The starting design is an 81-residue minibinder whose two helices lie along a helical stretch of a transposase from Streptomycetaceae. The target sequence may represent just one domain of that protein.

Target: MGTEKRTYDAEFREGAVRIVIETGKPIPEVAEELGVHPGTLHSWVSRWRRNGSASSDRPAPAAPGGRLRDTERAELERLRREMTEKNKRIRELEMERDVFKRCMALWVK

Starting design: SMEEIRRLLRELSRLEEEAVSRFKEAKYWQMKYMAALAKAPSSPEARRLARKYLRIFEEKARKYFETMDKIMERARELAAA

The binder's first helix runs from target E75 and L79, past K86, to F100 and W107. Its second helix returns along target M104, R97, I90 and M83. All structures and binding outcomes here are computed, and none has been tested by experiment. Each design is made from, and compared with, the parent sequence, meaning the best one so far.

## Design 1: E16R

Binder E16 rests against target K86 and forms a salt bridge with it. What does E16R do?

Prediction: Affinity is expected to decrease, and no reliable binding pose emerges. Arginine probably turns an attraction to the lysine into repulsion.

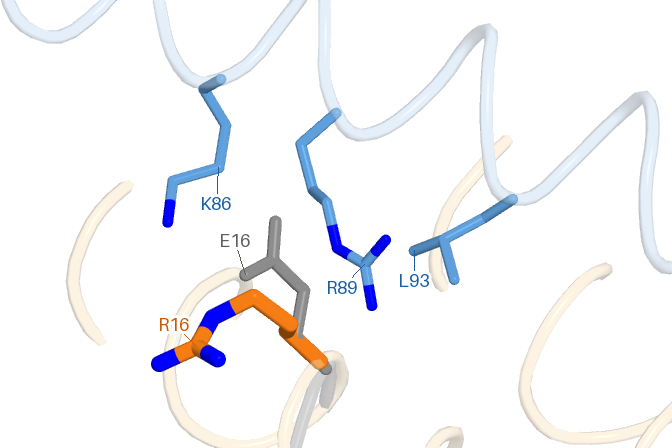
E16R overlaid on the parent pose, with the old side chain gray, the new one orange, and target K86, R89 and L93 blue. Only one of the repeated predictions is pictured each time, with dashes for its possible hydrogen bonds; the text follows the consensus of the predictions, so the two can differ.

## Design 2: M72E

On the binder's second helix, M72 touches target I90 and E94. How does M72E fare?

Prediction: This is expected to be a stronger binder, and it becomes the parent sequence. E72 forms a salt bridge with target R97 despite lying near the like-charged E94, which binder M68 now touches. The gain may come from the bridge or simply from removing a long, oily side chain from charged surroundings.

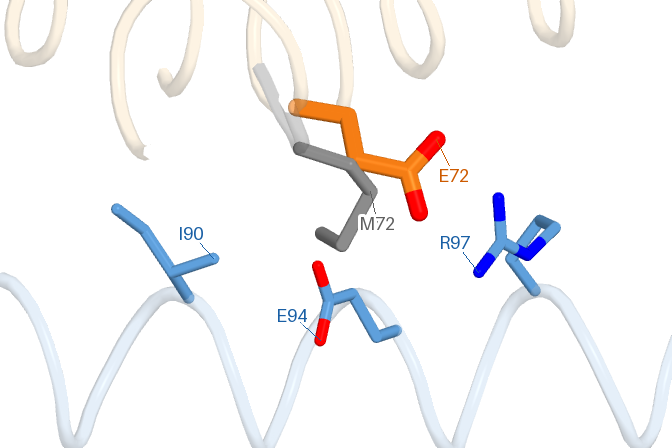
M72E with target I90, E94 and R97.

## Design 3: E16D

Binder E16 now pairs with target K86 and R89 and lies against R89 and L93. What follows from shortening it with E16D?

Prediction: Predicted affinity decreases sharply, leaving no dependable pose. The charge is unchanged, so reach probably matters.

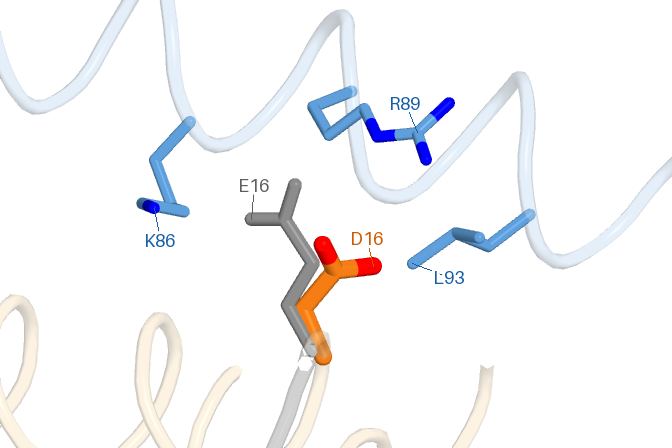
E16D overlaid on the parent pose, with target K86, R89 and L93.

## Design 4: F65D

Binder F65, in the second helix, contacts target R97, F100, K101 and M104. What is the effect of F65D?

Prediction: The design is predicted to bind more weakly. D65 forms salt bridges with target R97 and K101, binder D69 also pairs with R97, and binder L37 reaches target W107. These apparently cannot replace the ring's hydrophobic packing.

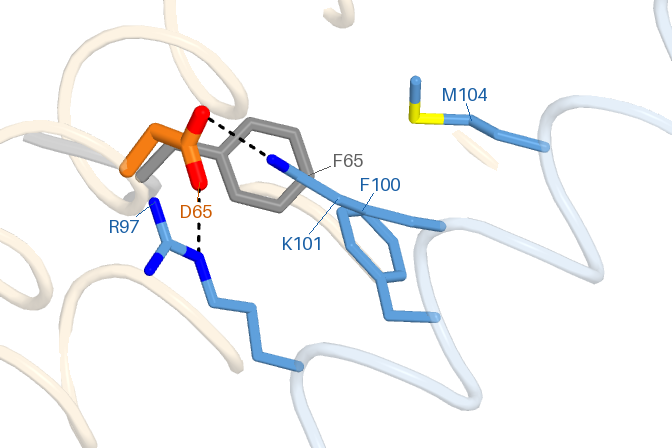
F65D with target R97, F100, K101 and M104.

## Design 5: S13D

In the first helix, binder S13 hydrogen-bonds to target K86. What happens with S13D?

Prediction: Predicted affinity holds about steady, and the parent sequence stays. D13 forms a salt bridge with K86, seemingly an even trade between polar contacts.

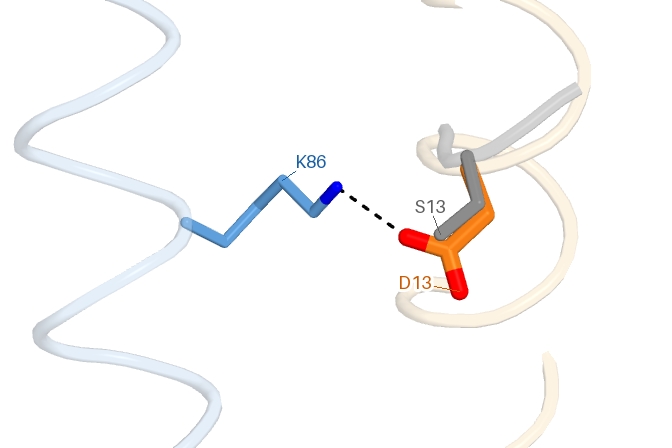
S13D with target K86.

## Design 6: K24G

Binder K24, in the first helix, has no lasting contact with the target. How does K24G compare?

Prediction: Binding is expected to be much the same, and the mutation is not kept. Glycine makes no steady contact either, and the helix seems to tolerate its flexibility.

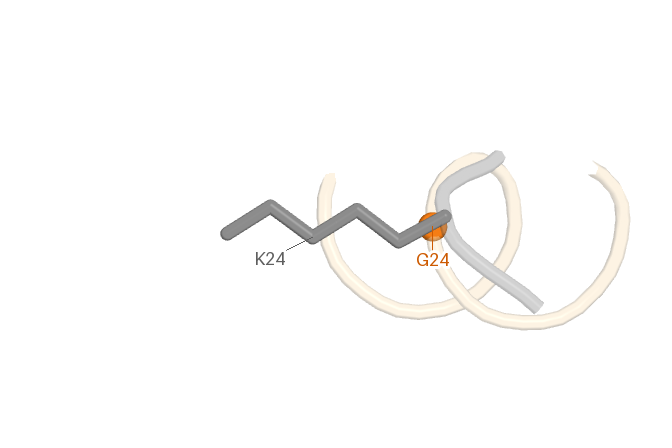
K24G, with no target residue near enough to draw.

## Design 7: L9R

Binder L9, in the first helix, nestles against target E82, M83 and K86. What comes of L9R?

Prediction: This is expected to be a far weaker binder, with no trustworthy pose. Although arginine could pair with E82, it probably suits neither hydrophobic M83 nor positive K86.

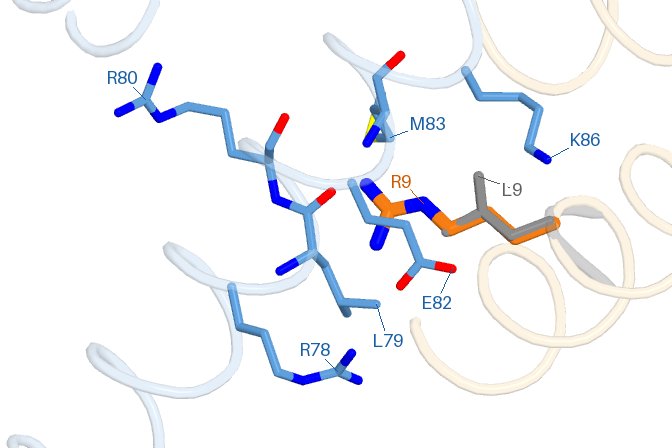
L9R overlaid on the parent pose, with target residues including E82, M83 and K86.

## Design 8: L9H

What if L9H instead replaces that leucine against target E82, M83 and K86?

Prediction: Predicted affinity decreases greatly, and the binder's placement is uncertain. Together with the arginine result, this suggests a need for a nonpolar side chain of leucine's shape.

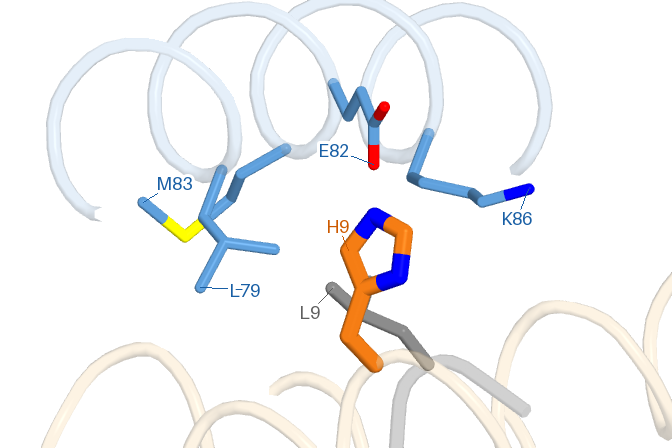
L9H with target L79, E82, M83 and K86.

## Design 9: E16W

Besides pairing with target K86 and R89, binder E16 touches hydrophobic L93. How does the large aromatic of E16W fare?

Prediction: The design is predicted to bind much more weakly and has no settled pose. Tryptophan cannot form the salt bridges and may crowd the site.

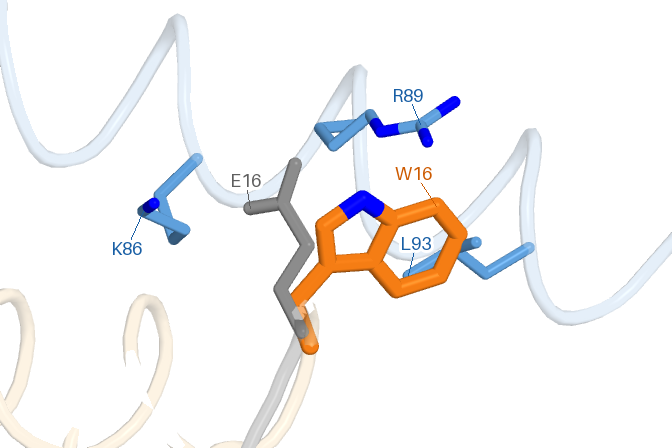
E16W overlaid on the parent pose, with target K86, R89 and L93.

## Design 10: S13R

What happens when S13R replaces the binder serine that hydrogen-bonds to target K86?

Prediction: A large decrease in affinity is predicted, with no reliable complex. Since serine and aspartate both fit, arginine's bulk or its positive charge beside K86 is the likely cause.

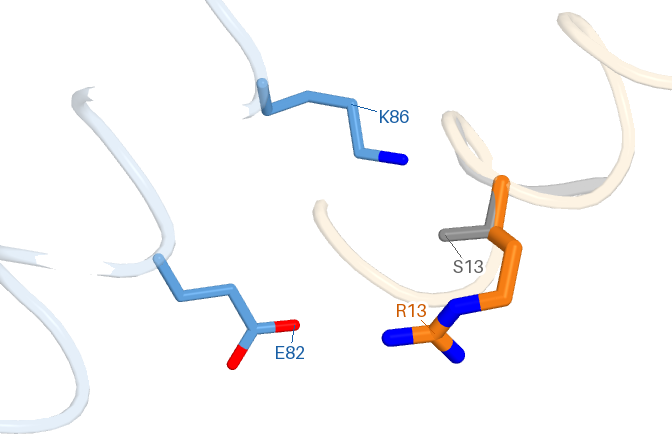
S13R overlaid on the parent pose, with target E82 and K86.

## Design 11: Y33F

Late in the first helix, binder Y33 leans on target W107. What does removing its hydroxyl with Y33F do?

Prediction: This is expected to be a much weaker binder, and it cannot be placed with confidence. Ring packing alone does not explain the loss, which hints at a polar role for the hydroxyl.

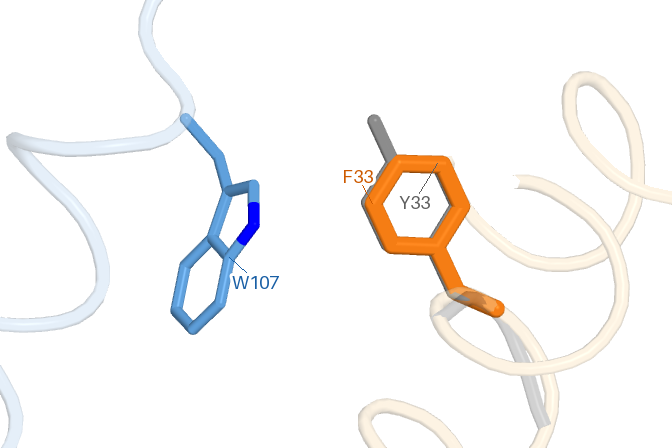
Y33F overlaid on the parent pose, with target W107.

## Design 12: E16G

E16G removes the binder side chain that meets target K86, R89 and L93. What is the result?

Prediction: Predicted affinity decreases steeply, with no clear pose. Glycine gives up both charge and packing and may loosen the helix. All the replacements tried here point to a need for glutamate's combination of length and charge.

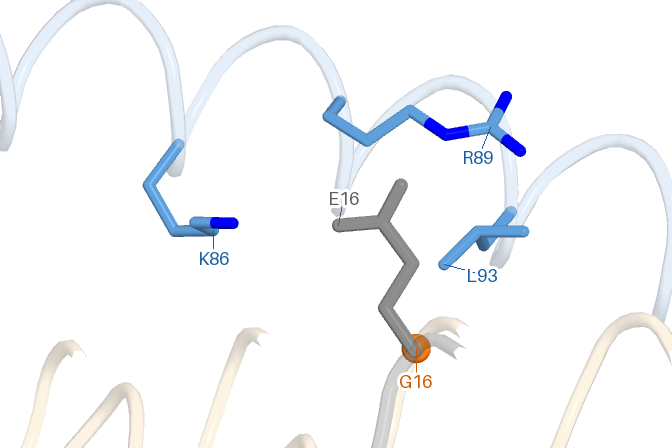
E16G overlaid on the parent pose, with target K86, R89 and L93.

## Design 13: F23L

Midway along the first helix, binder F23 contacts target E96 and F100. How does F23L compare?

Prediction: The design is predicted to bind more tightly, so F23L joins M72E in the parent sequence. L23 keeps both partners, while binder M2 loses target L76 and binder A26 loses target F100. The contacts do not explain the gain, though leucine may fit more easily.

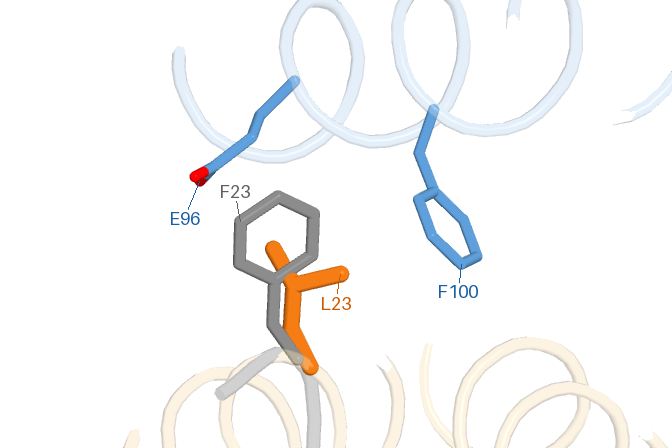
F23L with target E96 and F100.

## Design 14: S13D

With F23L in place, binder S13 still hydrogen-bonds to target K86. What does S13D do here?

Prediction: Expected affinity is essentially unchanged, so serine stays. D13 forms a salt bridge with K86, but the negative target E82 nearby may offset it.

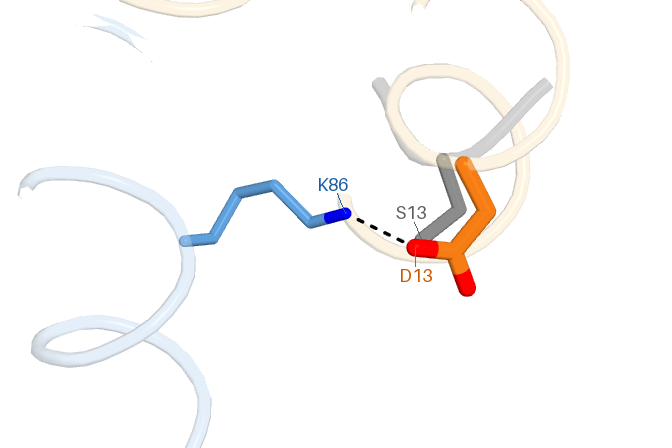
S13D with target K86.

## Design 15: M34W

Binder M34, late in the first helix, touches target W107. What does M34W bring?

Prediction: The design is predicted to bind about as tightly and is not carried forward. W34 contacts target C103 as well as W107, but the extra surface seems to add little.

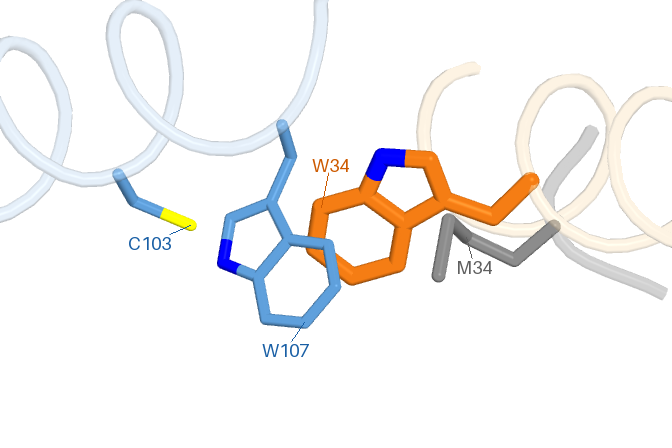
M34W with target C103 and W107.

## Design 16: Q30L

One helical turn earlier, binder Q30 also lies against target W107. What follows from Q30L?

Prediction: Predicted affinity increases, and Q30L enters the parent sequence. L30 only grazes target F100 and V108, but binder Y33 and F57 both gain contact with V108. The benefit may be indirect, with leucine letting its neighbours settle onto this hydrophobic patch.

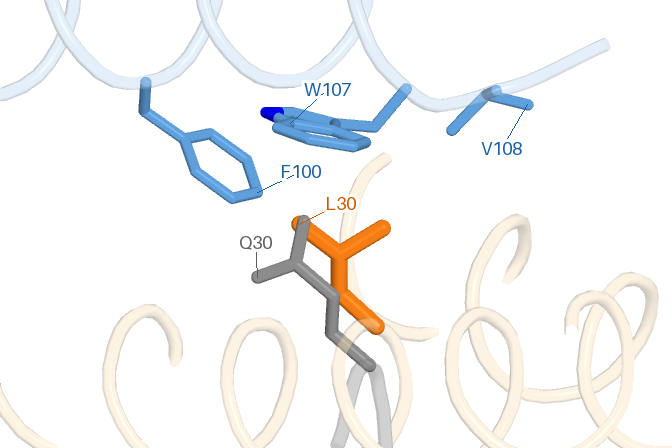
Q30L with target F100, W107 and V108.

## Design 17: F57L

On the second helix, binder F57 meets target F100, M104 and V108. How does F57L fare?

Prediction: A stronger binder is expected, and the mutation is kept. L57 retains only M104, while binder A26 and L30 now pack against target F100, and binder L54 against target V108. Binder R6, L23 and F65 lose packing with target E75, E96 and M104, respectively. The smaller side chain may allow a better overall fit.

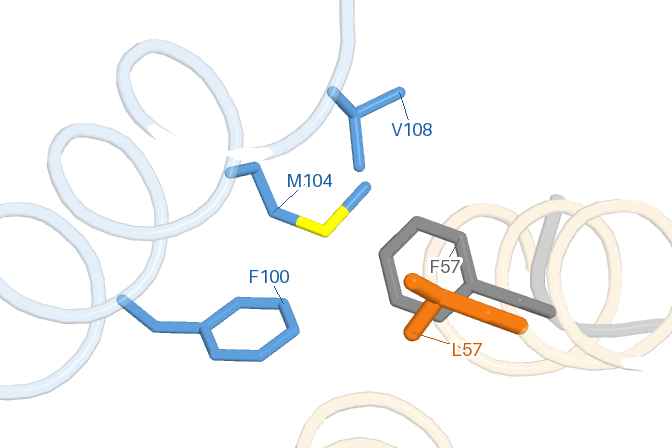
F57L with target F100, M104 and V108.

## Design 18: S13D

The hydrogen bond from binder S13 to target K86 persists after Q30L+F57L. What is the effect of S13D now?

Prediction: Little change in affinity is predicted, and the parent sequence stands. D13 again pairs with K86 near target E82, where attraction and repulsion may cancel. Binder R6 regains packing with target E75, while binder L30 loses target F100.

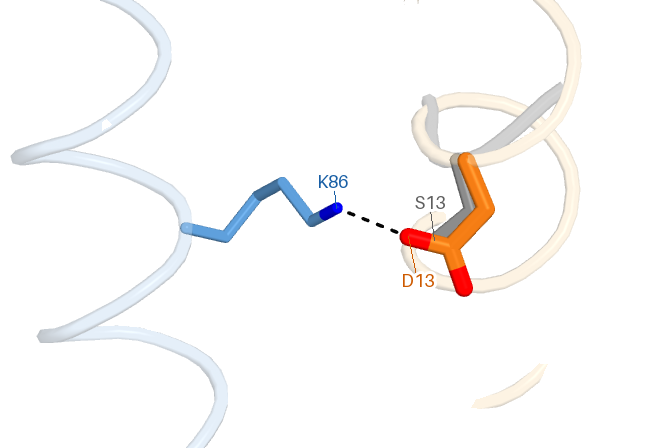
S13D with target K86.

## Design 19: E72A

Binder E72 forms a salt bridge with target R97 and sits close to target E94. What happens with E72A?

Prediction: Predicted affinity stays about level, and glutamate is retained. A72 merely brushes E94. Losing the bridge may be balanced by relief from repulsion, which suggests that the earlier gain comes largely from removing methionine.

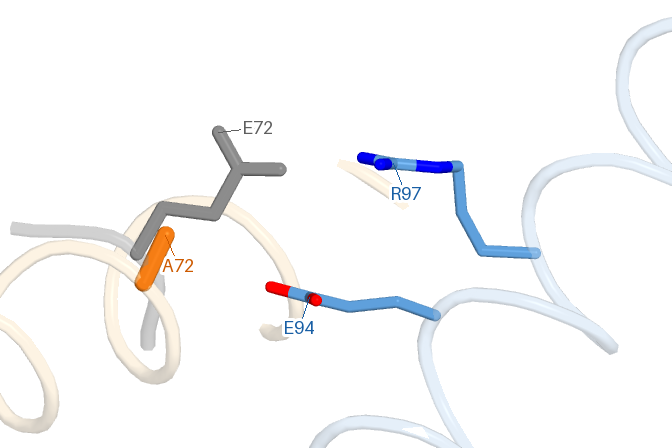
E72A with target E94 and R97.

## What does this target want from a binder?

The best overall is design 17, carrying F23L+Q30L+F57L+M72E. It is predicted to bind far more tightly than the starting design, with a confidently modelled interface.

Final sequence: SMEEIRRLLRELSRLEEEAVSRLKEAKYWLMKYMAALAKAPSSPEARRLARKYLRILEEKARKYFETMDKIEERARELAAA

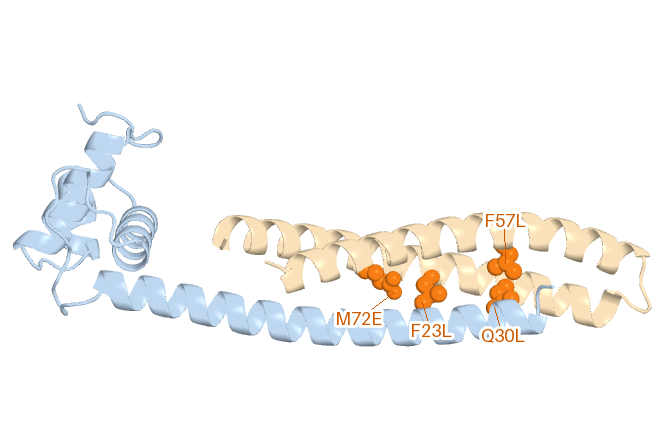
The final complex, with the target pale blue, the binder pale orange and the side chains that differ from the start as orange spheres.

Around target K86, the predictions favor a binder with leucine at 9, serine or aspartate at 13, and glutamate at 16. At the other end they favor tyrosine at 33, which in the final model hydrogen-bonds to the backbone of target W107, a plausible reason that phenylalanine cannot stand in.

Along the target's hydrophobic patch of F100, M104 and V108, they favor leucines at binder positions 23, 30 and 57, with phenylalanine kept at 65. Binder position 72 does better with glutamate or alanine than with methionine, while 24 and 34 tolerate the replacements tried.

The predictions argue against arginine at binder positions 9, 13 or 16, histidine at 9, a shorter or bulkier residue at 16, and exchanging the ring at 65 for aspartate. An added salt bridge or a larger side chain does not by itself raise predicted affinity.